# Fitting a nanobody to the strands of a WD repeat

How can a small protein grip β-strands that mix greasy side chains, charged groups and backbone hydrogen-bonding sites? It has to cover nonpolar surface without leaving polar groups unpaired. That is the problem posed by this target, a WD domain, G-beta repeat protein from Nostocales, whose sequence here may be just one domain.

Target sequence: MHNFSIGIDPVNAVAISPDGKTFAIGSLSREIQLWDLKTVKVVNKLSGHGGGIYALAWSKDGKTLISGSGDKSIKIWRM

Starting nanobody: QVQLVESGGGLVQAGDSLRLSCAASGRAGSNEFTGWFRQALGKEREFVAVIDLSGGRTYYTDSVKGRFTISRDNAKNTVYLQMNSLKPEDTAVYYCARIRVNFGDDDDDDGSETYWGQGTQVTVSS

Computed backbone of the complex, before any changes:
């Protein structure tokens, strides 16, 4: 059970892609956002986890993001 | 609303150290990062380093890992970039940015905002 304030969903996990162009940010509730680091804007949101995002990691080629969640699952997101 | 002022740039020799400061006028939000970015002449602005509000999470582009350290002093509302072992290829205008993250519905304006400073020049001569 995650504990977070109503109306604020805290950042809980972060990963920068190997090329330095994409910032993956996971919330304590369930959301993952991808930010373009050139424009510094949200460019994608990844849905599917049912719990907080506790870990994010990019593959070395930057084409795969791996997420671990409090829903006891690991998801693989191909870019 | 938020104003950022970079300072500490200058002309140095390869191998020298330099510390940049990013002073902010507004208080940080709970889901906020401060980042350093740089833009060399004729090139696109690129990511250098980012730090979260607590200072516990720091991230660096590969070319600066082991040489640059981002840190913060929340009492002064200031983020620093300590740059060691400087190389001519580090020459650029360095910008700080405050990144406010809001989560929400995937189609909504989530209120995320980015504020930029004016930049400070770093020149590293060989």
């Amino acid at each position: 059970m995650h504990n977070f304030s109503i109306g604020i969903d805290p950042v809980n996990a972060v990963a920068i892609s190997p090329d330095g162009k994409t910032f993956a940010i996971g919330s304590l509730s369930r959301e993952i956002q991808l930010w373009d680091l050139k424009t510094v804007k949200v460019v994608n949101k990844l849905s599917g986890h049912g719990g907080g995002i506790y870990a994010l990691a990019w593959s070395k080629d930057g084409k795969t993001l791996i997420s671990g969640s409090g829903d006891k699952s690991i998801k693989i997101w191909r870019m | 609303q938020v104003q950022l002022v970079e300072s500490g740039g200058g002309l140095v020799q390869a191998g020298d150290s330099l510390r940049l400061s990013c002073a902010a006028s507004g208080r940080a939000g709970s889901n906020e990062f401060t980042g350093w970015f740089r833009q060399a002449l004729g090139k696109e602005r690129e990511f250098v380093a980012v730090i979260d509000l607590s200072g516990g999470r720091t991230y660096y582009t590969d070319s600066v890992k082991g040489r640059f350290t981002i840190s913060r002093d929340n009492a002064k509302n200031t983020v620093y970039l300590q740059m060691n072992s400087l190389k001519p290829e580090d020459t650029a205008v360095y910008y700080c940015a405050r990144i406010r993250v809001n989560f929400g519905d995937d189609d909504d304006d989530d209120g995320s905002e980015t504020y930029w400073g004016q930049g400070t020049q770093v020149t590293v001569s060989s």

Every structure and binding effect described here is a computational prediction, not a measurement. Numbering is sequential along each chain, rather than by an antibody scheme. Mutations are always in the binder, and each variant is made from, and compared with, the best design so far.

## G104D

Problem: In CDR3, Gly104 makes a backbone hydrogen bond to target Glu31. What does aspartate do here?

Solution: The variant scores about level and is set aside. Asp104 loses that bond and only grazes target Lys45, which binder Asp106 stops touching. Neither lost contact seems essential.

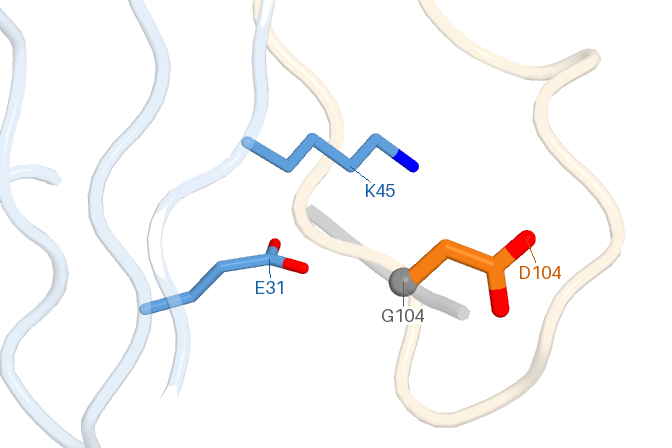
G104D near target Glu31 and Lys45, with the old side chain gray, the new one orange and target residues blue. In every panel, a dashed line is a polar contact in that particular model; the text goes by what most predictions agree on, which may be fewer bonds.

## Y59K, F103D, G104I

Problem: CDR2's Tyr59 rests on target Val14 and Ile16, CDR3's Phe103 spans a patch including Val11, Ile25 and Gln33, and Gly104 bonds to Glu31. Can lysine, aspartate and isoleucine substitute?

Solution: The variant is predicted to bind far more weakly and has no reliable pose. Putting charges where two rings covered nonpolar surface is a plausible cause.

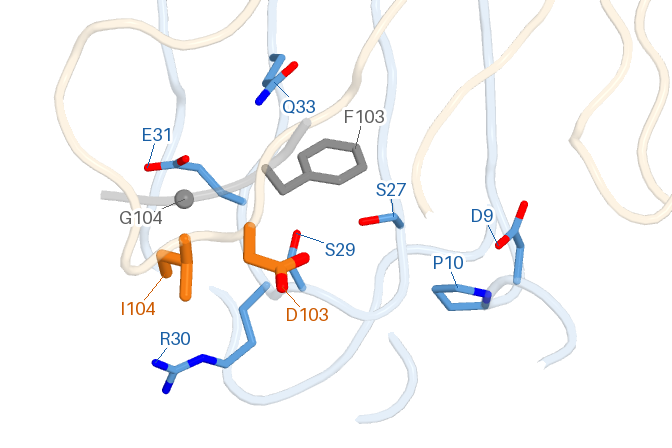
F103D and G104I near target Asp9, Ser27, Glu31 and Gln33.

## N31Y, V50Y, T114I

Problem: Asn31 (CDR1) hydrogen-bonds to the backbone of target Asp9 and Val11, Val50 (CDR2) touches Phe23, and Thr114 (CDR3) bonds to Val40's backbone. How do bulkier residues fare?

Solution: They are strongly disfavored by the calculation, which finds no dependable placement. Crowding or lost hydrogen bonds could be responsible.

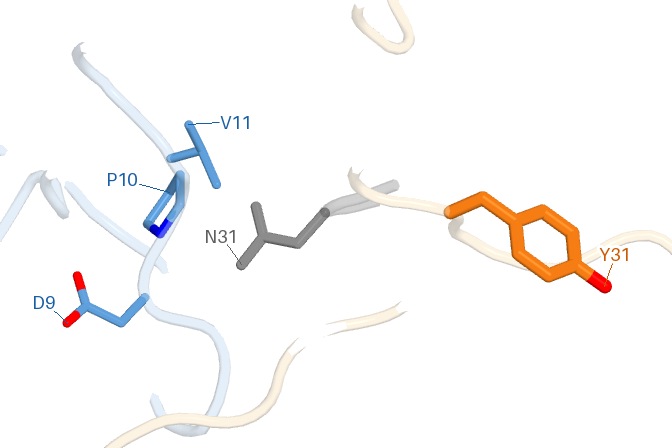
N31Y laid onto the earlier design's pose, beside target Asp9, Pro10 and Val11.

## F33K, S112D

Problem: CDR1's Phe33 lies against target Val11, Val14 and Phe23, and CDR3's Ser112 against Trp35. What if both become charged?

Solution: The pair is expected to reduce affinity sharply, and the pose becomes uncertain. Either charge may pay heavily for shedding water against these nonpolar neighbors.

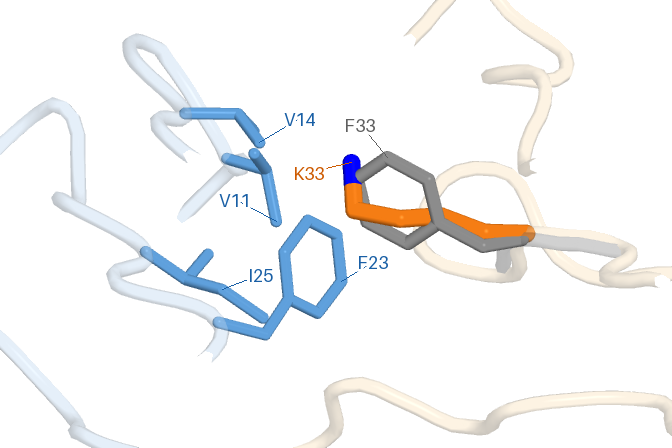
F33K overlaid on the earlier design's pose, among target Val11, Val14, Phe23 and Ile25.

## S112N

Problem: Ser112 touches only target Trp35. What does a somewhat larger, neutral side chain change?

Solution: S112N is predicted to boost binding and is carried forward. Asn112 keeps Trp35 and adds target Val42, although binder Asp106 leaves Lys45. The amide probably covers more surface without burying a charge.

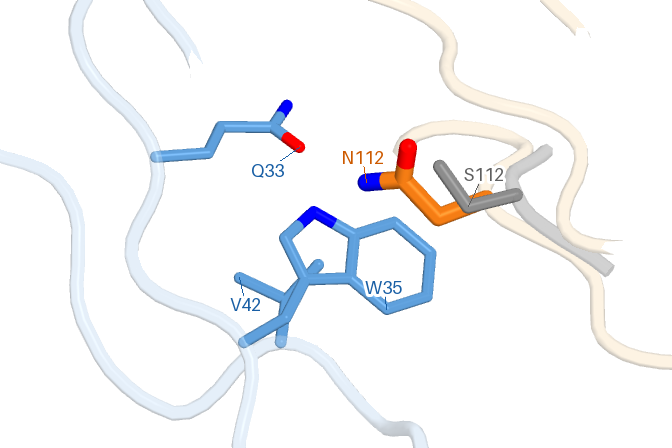
S112N with target Gln33, Trp35 and Val42.

## F33M, N102F, F103L

Problem: Phe33 and Phe103 each cover a target patch, while Asn102 makes a backbone hydrogen bond to target Gln33. What happens with methionine at 33, leucine at 103 and a ring at 102?

Solution: The variant scores far below the best design so far, with no trustworthy pose. Hydrophobicity alone may not replace the shape of those rings, though three mutations blur the cause.

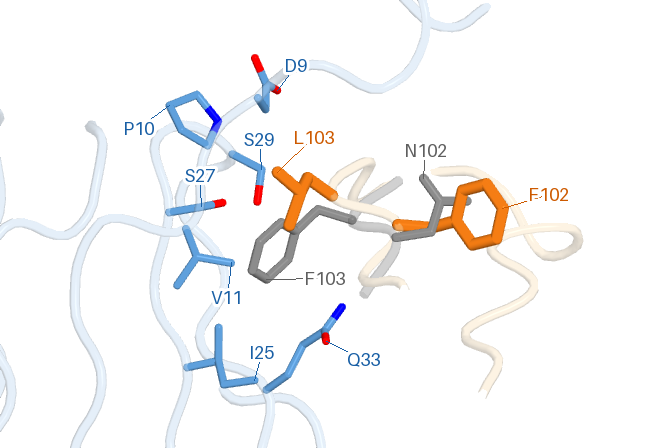
F103L and N102F near target Val11, Ile25, Ser27 and Gln33.

## F33W, R57Y, N112S

Problem: Phe33 sits on the target's Val14 patch, CDR2's Arg57 bonds to the Asn12 backbone, and Asn112 touches Trp35 and Val42. How do larger rings combine with a return to serine?

Solution: Together they are predicted to diminish binding greatly, and no clear pose emerges. Serine undoes the earlier gain, and tryptophan may be too large.

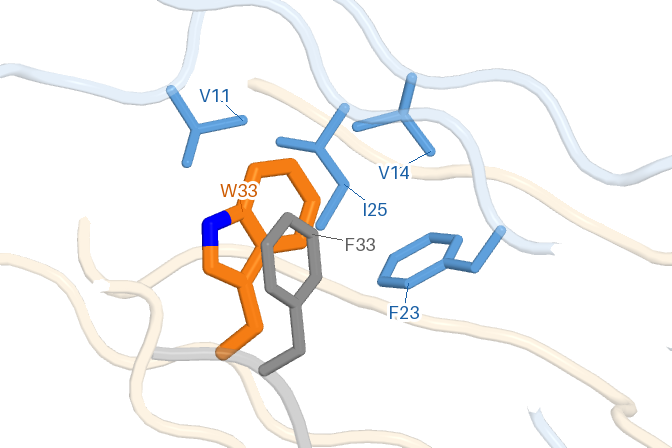
F33W among target Val11, Val14, Phe23 and Ile25.

## N102S, D110E, E113K

Problem: In CDR3, Asn102 bonds through its backbone to target Gln33, Asp110 has no lasting contact, and Glu113 grazes Trp35. Do these positions matter?

Solution: The variant is expected to enhance affinity, and all three mutations stay. Their contacts are unchanged and do not explain the gain. Lys113 might ease repulsion within this very acidic loop, but no mutation is tested alone.

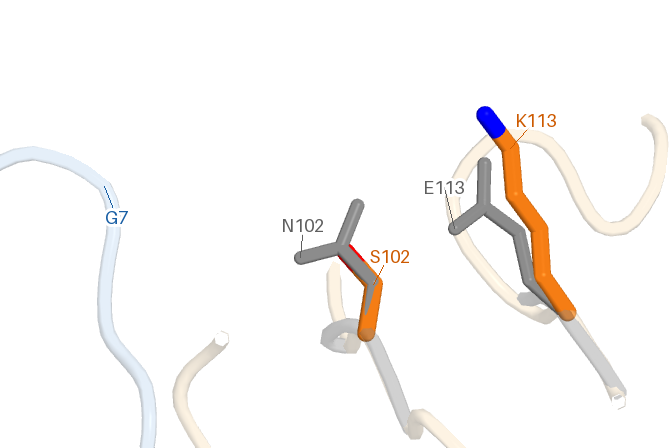
N102S and E113K, with target Gly7.

## S30R, F103Y

Problem: CDR1's Ser30 touches target Ile8, and Phe103 reaches from Asp9 and Val11 across to Gln33. What do an arginine and an added hydroxyl bring?

Solution: The variant is predicted to bind much more weakly. Arg30 merely brushes the target. Tyr103 bonds to the Ile25 backbone but leaves Asp9, Val11 and Gly26, and binder Gly104 loses its bond to Glu31. The new bond may pull the ring out of place.

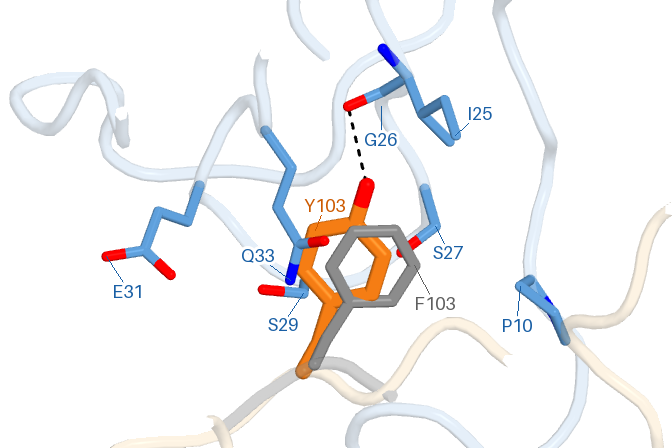
F103Y near target Ile25, Ser27, Ser29, Glu31 and Gln33.

## D105Y

Problem: CDR3's Asp105 makes a backbone hydrogen bond to target Lys45. How does tyrosine compare?

Solution: Predicted binding is essentially unchanged, so Asp105 stays. Tyr105 makes no persistent contact, suggesting that this position contributes little.

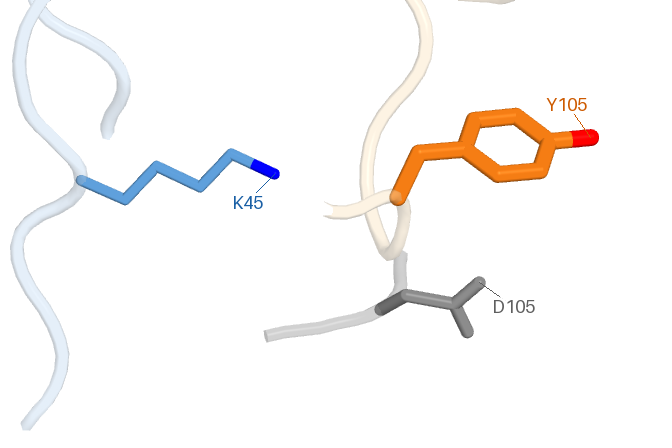
D105Y beside target Lys45.

## S30Y, N31A, I99L

Problem: Ser30 touches target Ile8, Asn31 bonds to Asp9 and Val11, and CDR3's Ile99 rests on Trp35 and Val40. What follows from a more nonpolar set?

Solution: It scores far below the best design so far. Tyr30 keeps Ile8 and Leu99 adds Phe23, but Ala31 loses contact with the target. Since alanine lacks a hydrogen-bonding side chain, N31A is a likely contributor.

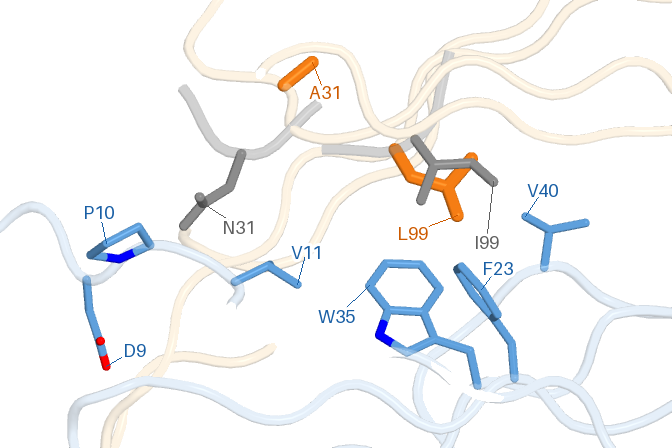
I99L and N31A with target Asp9, Val11, Phe23, Trp35 and Val40.

## F103H, D108E

Problem: Phe103 covers its broad target patch, while CDR3's Asp108 skims Lys45. Can histidine and glutamate take their places?

Solution: The pair is heavily disfavored by the calculation. His103 touches only target Ser29, and Glu108 has no steady partner. The smaller, more polar ring probably cannot hold the patch.

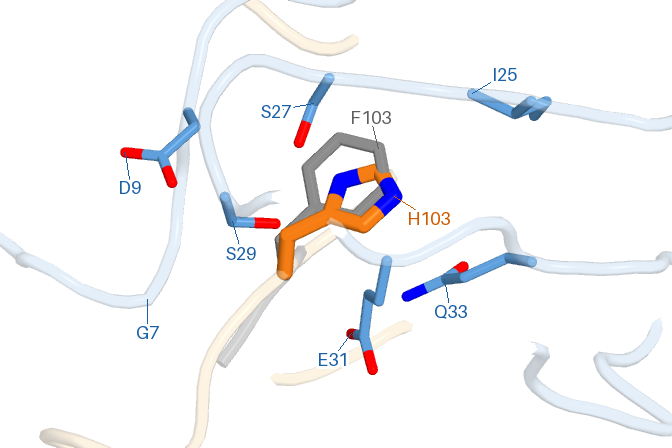
F103H near target Asp9, Ile25, Ser29 and Gln33.

## R57Y

Problem: Arg57 hydrogen-bonds to the backbone of target Asn12. What does tyrosine do on its own?

Solution: The variant scores about the same and is not kept. Tyr57 settles on target Val14, while binder Tyr59 leaves that residue and Val50 leaves Phe23. The trade seems even, so R57Y alone is unlikely to explain the drop seen with F33W and N112S.

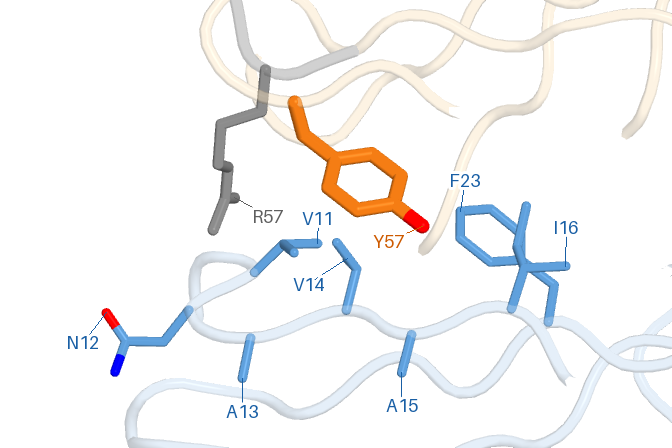
R57Y near target Asn12, Val14, Ile16 and Phe23.

## R57S, F103W

Problem: Arg57 bonds to target Asn12, and Phe103 lies between Asp9 and Gln33. What if the first shrinks and the second grows?

Solution: The combination is expected to reduce affinity. Ser57 loses touch with the target, while Trp103 keeps the patch, adds Ile25 and bonds to the Asp9 backbone. Either the emptied space or the bulkier ring could be the cost.

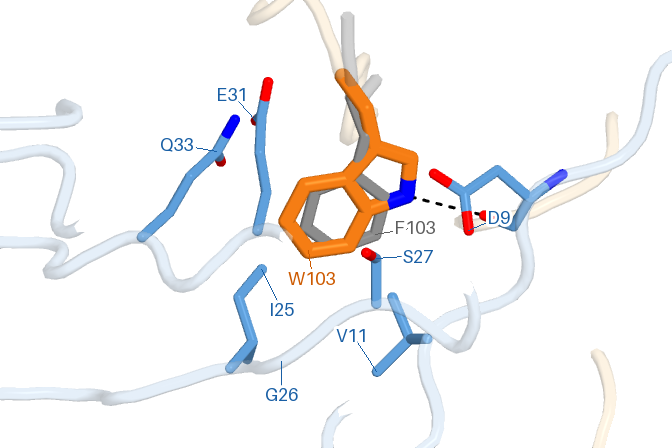
F103W with target Asp9, Val11, Ile25, Glu31 and Gln33.

## N31M, V101R, F103W

Problem: Asn31 bonds to the target backbone, CDR3's Val101 nestles against Val11 and Trp35, and Phe103 covers the adjoining patch. Is there room for three larger residues?

Solution: They are predicted to diminish binding severely, leaving the pose unresolved. Methionine lacks asparagine's amide, and arginine probably forces charge into a nonpolar space.

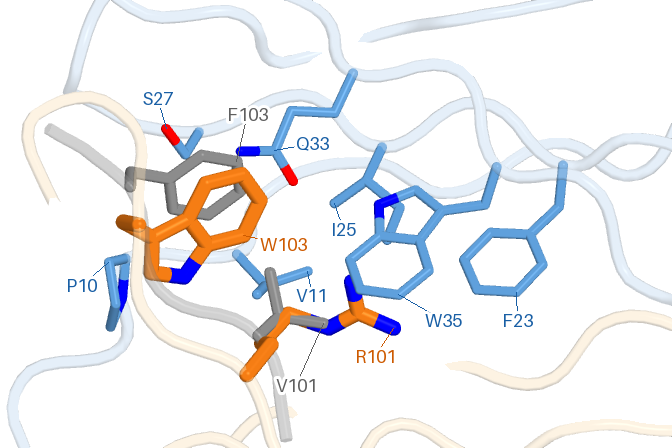
F103W and V101R near target Val11, Phe23, Ile25 and Trp35.

## Y59L, N112D

Problem: Tyr59 contacts target Val14 and Ile16, and Asn112 contacts Trp35 and Val42. How do leucine and aspartate compare?

Solution: The variant scores far below the best design so far. Leu59 keeps both partners and adds target Phe23, but Asp112 loses both of its own. Aspartate resembles asparagine in shape, so its charge is a reasonable suspect.

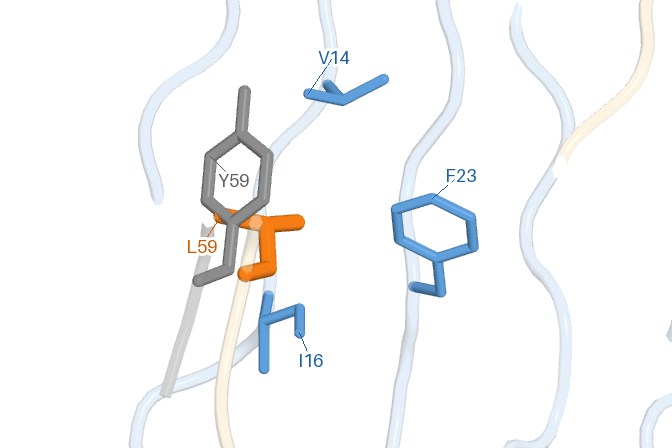
Y59L against target Val14, Ile16 and Phe23.

## F33V, R57K

Problem: Phe33 touches target Val11, Val14 and Phe23, and Arg57 bonds to Asn12. Can valine and lysine do these jobs?

Solution: Much weaker binding is predicted. Lys57 preserves the bond, but Val33 reaches only Val11, and binder Asn31 loses its bond to target Asp9. Valine seems too short to fill the site.

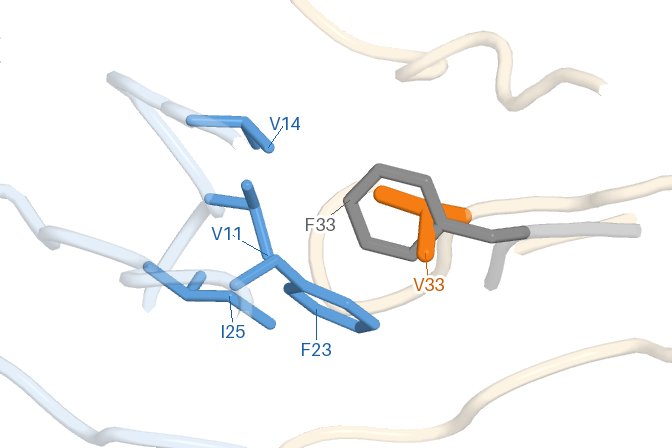
F33V with target Val11, Val14, Phe23 and Ile25.

## I99L, D105Y, T114F

Problem: Ile99 rests on target Trp35 and Val40, Asp105 bonds to Lys45, and Thr114 bonds to the Val40 backbone. What do leucine and two rings offer?

Solution: The set is expected to reduce affinity greatly. Tyr105 keeps its backbone bond, but Phe114 touches Val40 without a hydrogen bond, and binder Leu99 and Phe37 both leave Val40. Since D105Y alone is neutral, disruption around Val40 is the likelier cause.

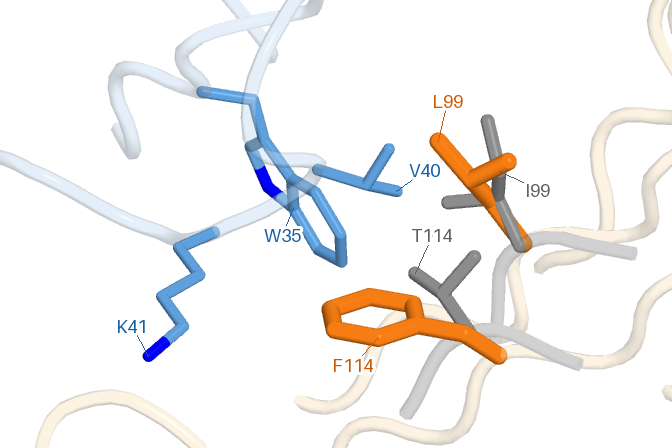
I99L and T114F near target Trp35, Val40 and Lys41.

## G55N, T58S

Problem: Neither Gly55 nor Thr58, both in CDR2, steadily touches the target. What does changing them do?

Solution: The variant is predicted to bind more tightly, and both mutations are kept. Neither new residue makes a lasting contact, but binder Val101 gains target Ile25, and binder Gly104 gains a backbone bond to Lys45. The effect may be indirect, through loop shape.

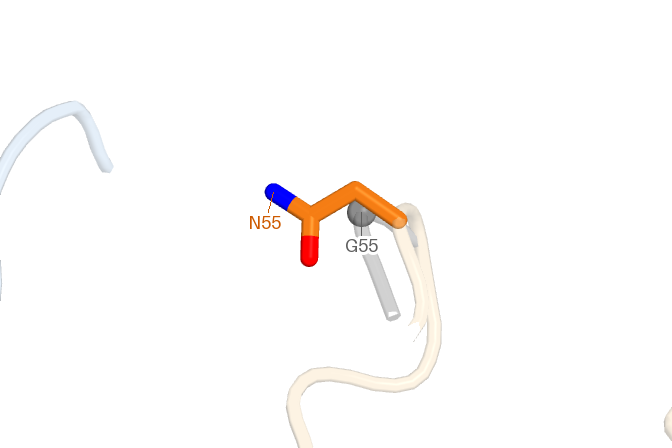
G55N, with no target residue close enough to be drawn.

## The resulting design

The best design overall carries G55N, T58S, N102S, D110E, S112N and E113K. It scores far above the starting nanobody, with a confidently predicted interface.

Final sequence: QVQLVESGGGLVQAGDSLRLSCAASGRAGSNEFTGWFRQALGKEREFVAVIDLSNGRSYYTDSVKGRFTISRDNAKNTVYLQMNSLKPEDTAVYYCARIRVSFGDDDDDEGNKTYWGQGTQVTVSS

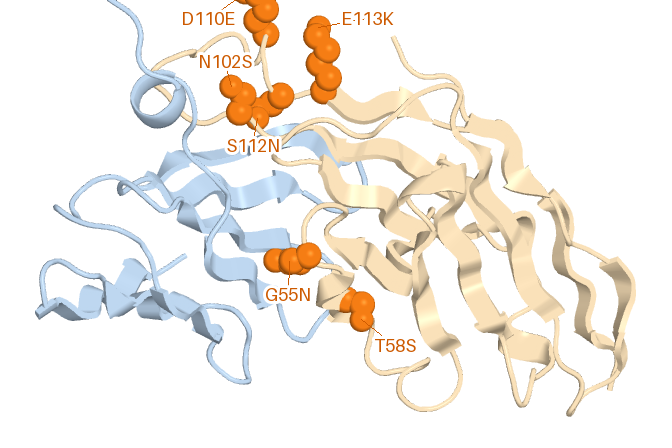
The final complex, with the target pale blue, the binder pale orange and side chains that differ from the start as orange spheres.

## What this target wants

The predictions favor phenylalanine at binder position 33, over target Val11, Val14 and Phe23, and at 103, across the patch from Asp9 to Gln33. Every variant replacing either ring scores lower, though each also carries other mutations.

Compact, nonpolar Ile99 and Val101 cover target Trp35. Binder Tyr59 and framework Phe37, Phe47 and Trp116 cover the surface formed by target Ile16, Leu37 and Val40, and framework Glu44 pairs with target Lys38. These framework contacts go untested.

The predictions also favor small hydrogen-bonding side chains, Asn31 and Thr114, facing target backbone. Neutral asparagine at 112, against target Trp35 and Val42, is the only gain traced to a single mutation. Binder positions 57, 104 and 105 each tolerate a substitution, and changes away from the contacts can help.

Avoid charges against the nonpolar patches, resizing the two central rings, and giving up hydrogen bonds to the backbone of target Asp9, Val11 and Val40.